This site poses a problem of mixed chemistry: greasy and aromatic side chains lie among charged and polar ones, spread over strands, loops and helices. The target is a sigma factor-like helix-turn-helix DNA-binding protein from Acidithiobacillus, and the binder is a helical miniprotein of 63 residues.

Target: MTLIPIKSQTAEPREITMERLYRQGETLAQVGDKFGLTRERVRQILKERGVSKDQGGEALQAARRKEQKERTRQQRRQARQEYLAEWCLQALGCTIDEAVRINGGKPITRQRSCRPNGSAYDKYLGIRNQVLLKNRTAYLSLPDWHQAWVRSGHWEDGPGHGWCLIKIDPQKPWELNNVHVVRAGSWIKRGKS

Starting binder: SPNFSKEQMQALMVIEDLIETLRERGMHEKAARGERILQSAKDKNLPAEEIYARAHEVFALLQ

Here is the predicted structure of the unmutated complex.
């Protein structure tokens, strides 16, 4: 029996410690520094134990970073989706799905398009924003606005194209029982009399 | 229109627009009821607030 270090008789063999550290994410060089070995010697020892490069070291560190980035991306997507859903309820008075249906199945945004051929949804946002900002009063919910146009028979003509939605009694709020669709020329005469 | 205020004339025009909508939909009996409501509001010289109440009565015919 040869005299061997006390560590070999009473402590974990260094090869097991080296494997554990490598599997925890330490590089071959980092393990080597702790045991006074070259990275190549550490690689040989771990290879003899059946430990491949992809079971630890830089590969494990990169996999962990990738996993954390994906988790963070998912959390941000979820937060954005929850924010849009809350905004729809508060601003539009409906769910995202209902707003998308009114928008012809197309995605919605919080910001309106300024394009001349903007959607009915874009027109609703423009009018709602104008009423809120200039008149300091609540406007129709998106579903109520849509219903007012549908009952008029002019939804397919496109809101604001020769027709406009007005209040019946200008002293009462924007509500389904107080709005009516009229020809745009009629609105101009009434508003300017 | 003799003797109607600007506010009364605006409210009467809303009733006229509602009657025209009834006609465009072919609801001729209801449009005739709307015409009677309009004429009664004029004959009684109703204040604008009461003319708007009559406008809501005509609007209800579209339901």
């Amino acid at each position: 029996m040869t005299l061997i270090p006390i560590k070999s008789q009473t402590a974990e063999p260094r090869e097991i410690t080296m494997e554990r550290l490598y599997r925890q994410g330490e590089t071959l060089a980092q393990v080597g520094d702790k045991f006074g070995l070259t990275r190549e010697r550490v690689r040989q020892i771990l290879k003899e134990r059946g430990v491949s490069k992809d079971q630890g070291g830089e590969a494990l560190q990169a996999a962990r970073r990738k996993e954390q980035k994906e988790r963070t991306r998912q959390q941000r997507r979820q937060a954005r989706q929850e924010y849009l859903a809350e905004w729809c309820l508060q601003a539009l008075g409906c769910t995202i799905d209902e707003a998308v249906r009114i928008n012809g199945g197309k995605p919605i945004t919080r910001q309106r398009s300024c394009r001349p051929n903007g959607s009915a949804y874009d027109k609703y946002l423009g009018i709602r924003n104008q009423v809120l900002l200039k008149n300091r009063t609540a406007y129709l919910s998106l579903p109520d606005w849509h219903q007012a146009w549908v009952r008029s028979g002019h939804w397919e003509d496109g809101p604001g194209h020769g027709w406009c939605l007005i209040k019946i009694d200008p002293q009462k709020p924007w509500e389904l029982n107080n709005v009516h669709v009229v020809r745009a020329g009629s609105w101009i005469k009434r508003g300017k009399s | 229109s003799p003797n109607f205020s600007k506010e009364q004339m605006q409210a009467l025009m809303v009733i006229e627009d509602l009657i025209e909508t009834l006609r465009e939909r072919g609801m001729h009996e209801k449009a005739a009821r709307g015409e009677r409501i309009l004429q009664s509001a004029k004959d009684k010289n109703l204040p604008a607030e009461e003319i708007y109440a009559r406008a809501h009565e005509v609007f209800a015919l579209l339901q």

Every structure and binding outcome here is computed, and nothing has been measured in a laboratory. Each mutant is compared with the baseline, the best design up to that point.

## Mutant 1: Y52→F

Y52, on binder helix 3, rests against the target's I168, D169 and P170. What happens without its hydroxyl?

Prediction: Y52→F is expected to hurt binding. The model cannot place this mutant reliably. The hydroxyl has no evident hydrogen-bond partner, so the contacts leave the loss unexplained.

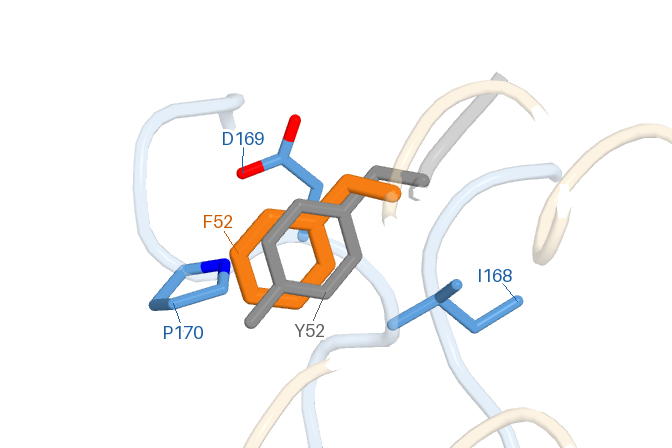
Y52→F beside target I168, D169 and P170, with the old side chain gray, the new one orange and the target's residues blue. In every panel, a dashed line is a polar contact in that particular model; the text goes by what most predictions agree on, which may be fewer bonds.

## Mutant 2: L18→M

L18, on binder helix 1, leans on the target's H180. How does a more flexible hydrophobe fare?

Prediction: L18→M is expected to leave binding about unchanged, and leucine stays. Methionine touches I168 as well as H180, but binder T21 loses its hydrogen bond to H180. The effects may cancel.

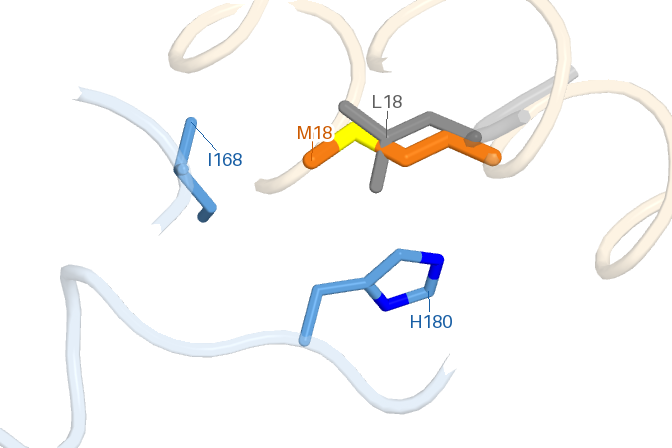
L18→M with target I168 and H180.

## Mutant 3: F59→Y

F59, on binder helix 3, nestles among the target's R151, I168 and N177. What does adding a hydroxyl do?

Prediction: F59→Y is predicted to diminish binding. No dependable arrangement emerges; perhaps a polar tip is costly to bury here.

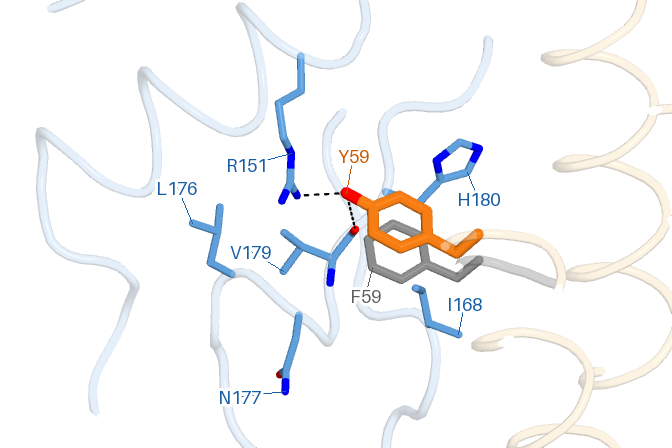
F59→Y amid target R151, I168, N177 and their neighbors.

## Mutant 4: F59→Q

Can an amide take the ring's place against target R151, I168 and N177?

Prediction: F59→Q is expected to be a weaker binder, again with uncertain placement. Together, the swaps suggest that this spot prefers a wholly nonpolar side chain.

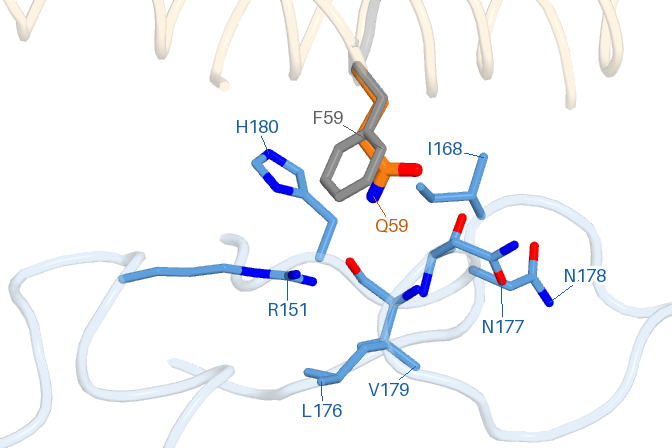
F59→Q laid onto the baseline's pose, near target R151, I168, N177 and H180.

## Mutant 5: T21→E

Binder T21, on helix 1, both touches and hydrogen-bonds to the target's H180. How does a carboxylate compare?

Prediction: T21→E is expected to hurt binding. The docking becomes doubtful, and glutamate may be too long to reproduce threonine's close fit.

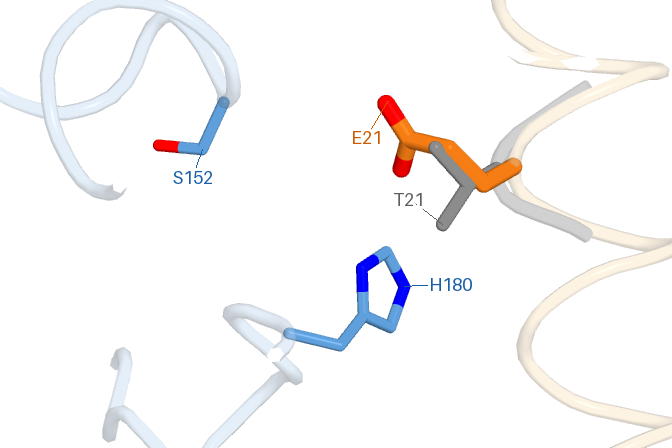
T21→E with target S152 and H180.

## Mutant 6: A55→V

A55, on binder helix 3, only grazes the target's I168. What comes of more bulk?

Prediction: A55→V is predicted to diminish binding. With no trustworthy complex to inspect, crowding by the branched side chain is only a guess.

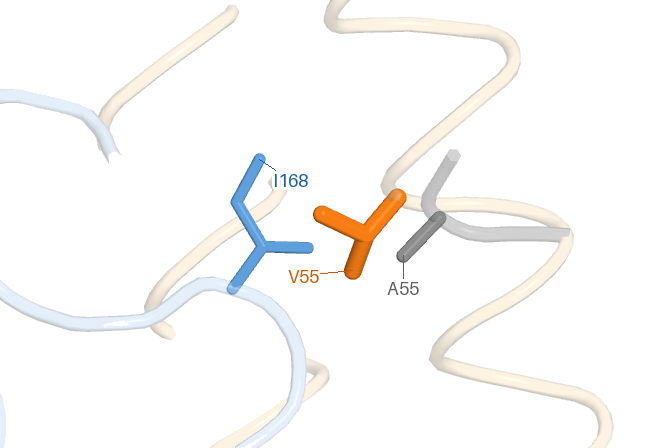
A55→V with target I168.

## Mutant 7: Y52→R

Binder Y52 lies along target I168, P170 and the acidic D169. What if it carries a positive charge?

Prediction: Y52→R is expected to be a weaker binder. Its position on the target is unresolved. Any attraction to D169 apparently fails to replace what tyrosine provides.

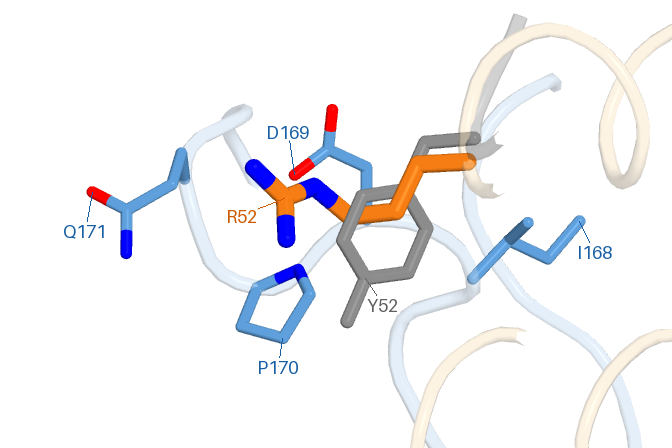
Y52→R with target I168, D169, P170 and Q171.

## Mutant 8: S40→E

S40, on binder helix 2, makes no lasting contact with the target. What does glutamate do there?

Prediction: S40→E is expected to help binding, and it joins the baseline. E40 also stays clear of the target, so contacts cannot explain the gain. Glutamate's greater helix propensity may steady the binder.

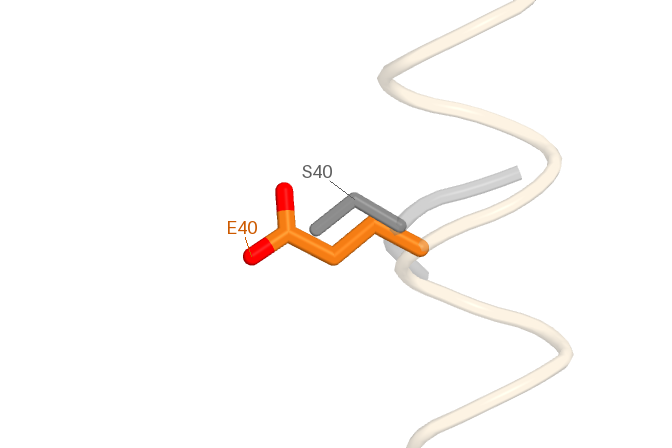
S40→E, with no target residue near enough to draw.

## Mutant 9: L62→K

L62, near the end of binder helix 3, just brushes the target's H180. How is lysine received?

Prediction: L62→K is expected to hurt binding badly. No reliable binding mode is found. Repulsion from the target's nearby R151, or lost hydrophobic packing within the binder, could be responsible.

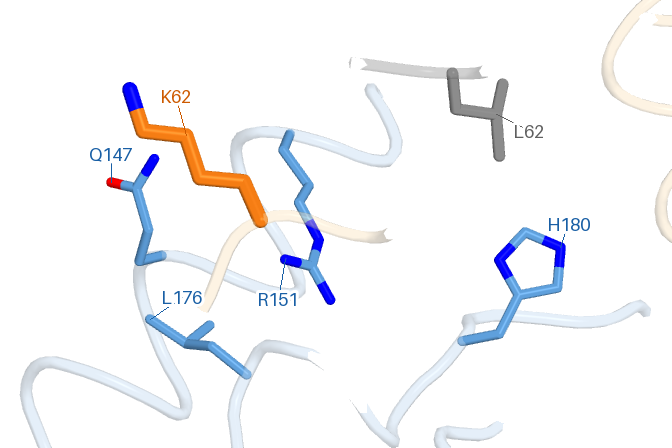
L62→K laid onto the baseline's pose, with target Q147, R151, L176 and H180.

## Mutant 10: L18→Q

Binder L18 meets target H180 with a hydrocarbon surface. What about a polar side chain of similar size?

Prediction: L18→Q is expected to be a much weaker binder, and the model is unsure where it sits. Since methionine is tolerated, polarity is the likely trouble.

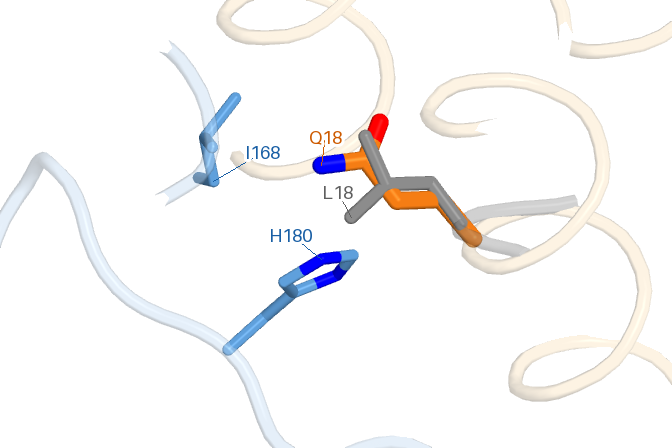
L18→Q with target I168 and H180.

## Mutant 11: E49→S

E49, early in binder helix 3, has no consistent partner on the target. What follows from making it small and neutral?

Prediction: E49→S is predicted to boost binding and is carried forward with E40. Serine has no partner either, but binder M13 now reaches the target's W187. A subtle repositioning may be at work, though the link is unclear.

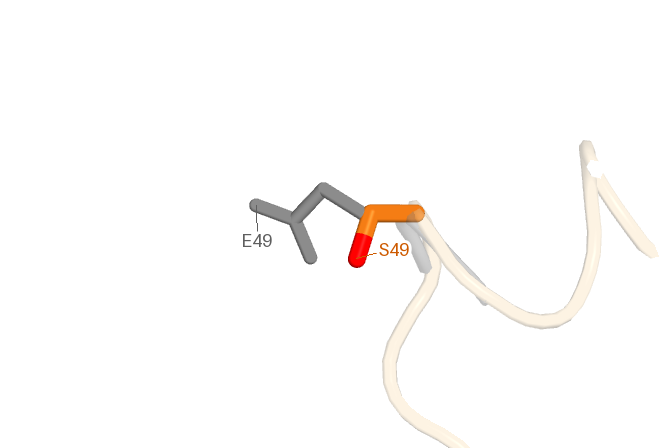
E49→S, with no target residue close enough to show.

## Mutant 12: Q10→R

Q10, on binder helix 1, forms no persistent contact with the target. What does a longer, positive side chain do?

Prediction: Q10→R is expected to be a much stronger binder, so the baseline now holds R10, E40 and S49. Arginine hydrogen-bonds to the backbone of target K167 and I168 and lies against P170 and W187. Binder V14 also gains contact with W187. Arginine probably fits because its tip donates hydrogen bonds to backbone carbonyls, while its long stem and flat head can cover rings.

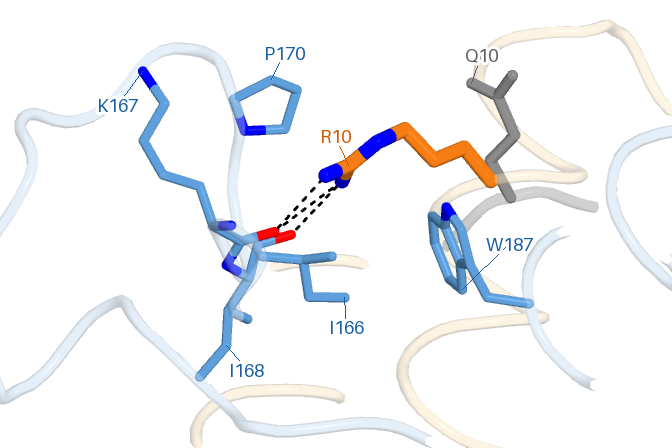
Q10→R with target I166, K167, I168, P170 and W187.

## Mutant 13: Y52→H

Binder Y52 still covers target I168, D169 and P170. How does a smaller polar ring behave?

Prediction: Y52→H is expected to hurt binding. Histidine keeps touching D169 and P170 and hydrogen-bonds to the I168 backbone, while binder R10 loses its bond to that backbone. They may compete. Across these swaps, tyrosine's combination of a large ring and a polar tip seems hard to replace.

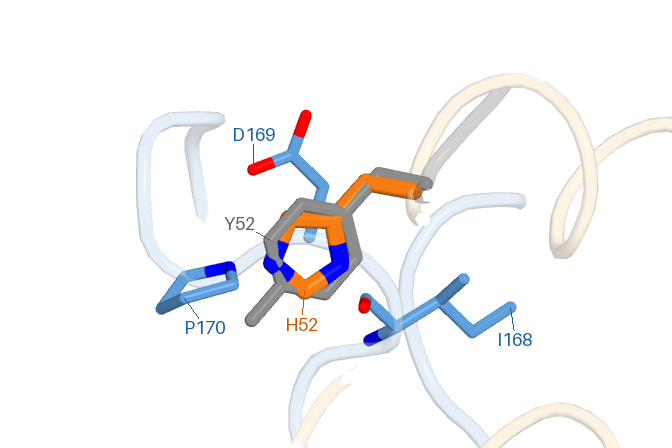
Y52→H with target I168, D169 and P170.

## Mutant 14: H56→Y

H56, on binder helix 3, touches target I168 and N178, and hydrogen-bonds to N178 and the backbone of N177. What changes with a larger ring?

Prediction: H56→Y is predicted to diminish binding. Tyrosine contacts I168, D169 and K172 and keeps a bond to N178, but the N177 bond disappears. Histidine's compact geometry probably suits this loop better.

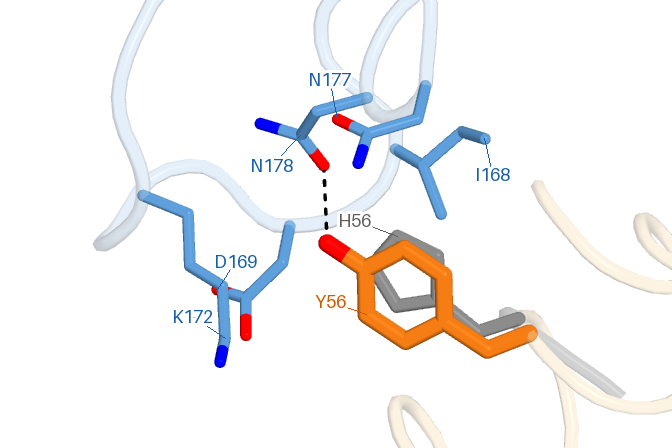
H56→Y with target I168, D169, K172, N177 and N178.

## Mutant 15: L18→A

What if binder L18, lying against target H180, is trimmed to a methyl group?

Prediction: L18→A is expected to be a far weaker binder. Alanine falls short of the target, binder T21 lets go of H180, and binder F59 trades R151 for H180. Leucine's bulk seems to keep its neighbors in place.

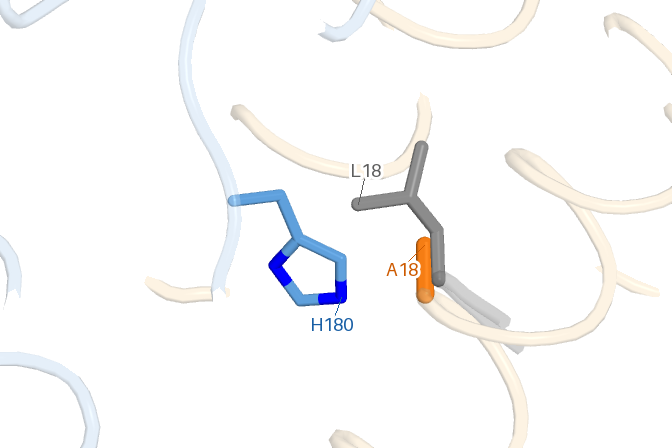
L18→A with target H180.

## Mutant 16: A55→V

Binder A55 still only skims target I168. How does valine fare with R10, E40 and S49 present?

Prediction: A55→V is predicted to diminish binding sharply. Valine does press on I168, and binder H56 gains a hydrogen bond to target K172. However, H56 loses its bonds to N177 and N178, and binder R10 its bond to the I168 backbone. The extra bulk probably wedges these partners apart.

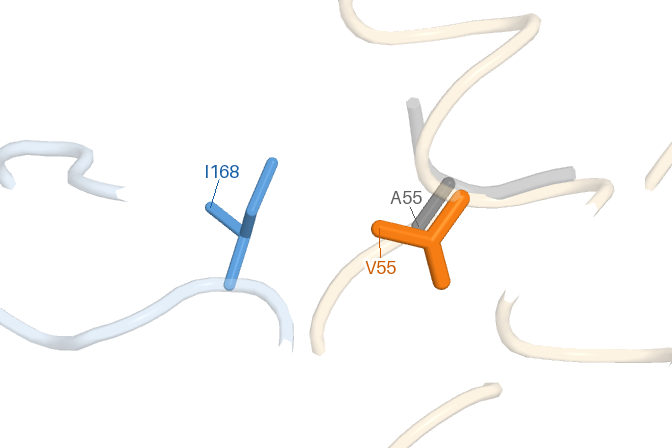
A55→V next to target I168.

## Mutant 17: R10→D

Binder R10 bonds to the backbone of target K167 and I168 and touches P170 and W187. What does a short acid do instead?

Prediction: R10→D is expected to hurt binding severely. Aspartate makes no lasting contact, and binder V14 loses W187. It presumably lacks both the reach and the hydrogen-bond donors this spot calls for.

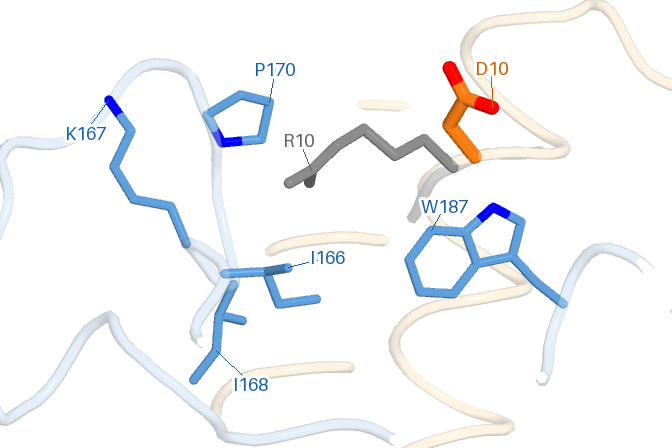
R10→D with target I166, K167, I168, P170 and W187.

## Mutant 18: L18→I

Does it matter where binder L18's side chain branches as it meets target H180?

Prediction: L18→I is expected to make little difference to binding, and leucine is kept. Isoleucine also rests on H180, suggesting that nonpolar bulk counts for more than exact shape.

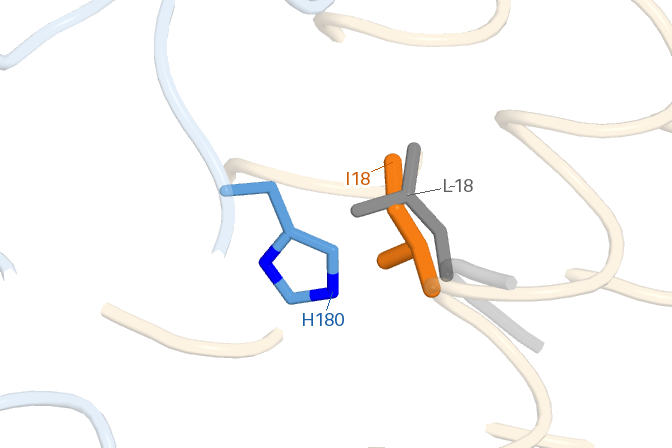
L18→I with target H180.

## What the target wants

The best design overall is Q10→R/S40→E/E49→S. It is predicted to bind far more strongly than the start, with a confidently modelled interface.

Final binder: SPNFSKEQMRALMVIEDLIETLRERGMHEKAARGERILQEAKDKNLPASEIYARAHEVFALLQ

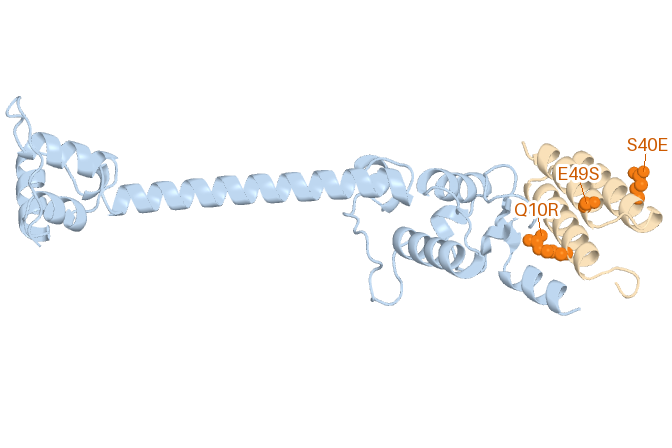
The final complex, target pale blue and binder pale orange, with side chains that differ from the start as orange spheres.

The predictions favor an interface carried by binder helices 1 and 3. On helix 1, they favor arginine at 10, reaching the backbone of target K167 and I168 and covering P170 and W187. Target H180 is best met by a sizable hydrophobe at 18 (leucine, isoleucine or methionine) and threonine at 21. Binder M13, V14, D17 and R25 add contacts but are not varied here.

On helix 3, they favor tyrosine at 52 along target I168 to P170, histidine at 56 bonding to N177 and N178, and phenylalanine at 59 among R151, I168 and N177. Alanine at 55 and leucine at 62 are preferred despite their slight contact. Away from the target, E40 and S49 are predicted to help for uncertain reasons.

The predictions warn against aspartate at 10, a small or polar residue at 18, glutamate at 21, extra bulk at 55 or 56, polar groups at 59 and lysine at 62. They also discourage buying a new contact at the cost of the binder's hydrogen bonds to the target's backbone.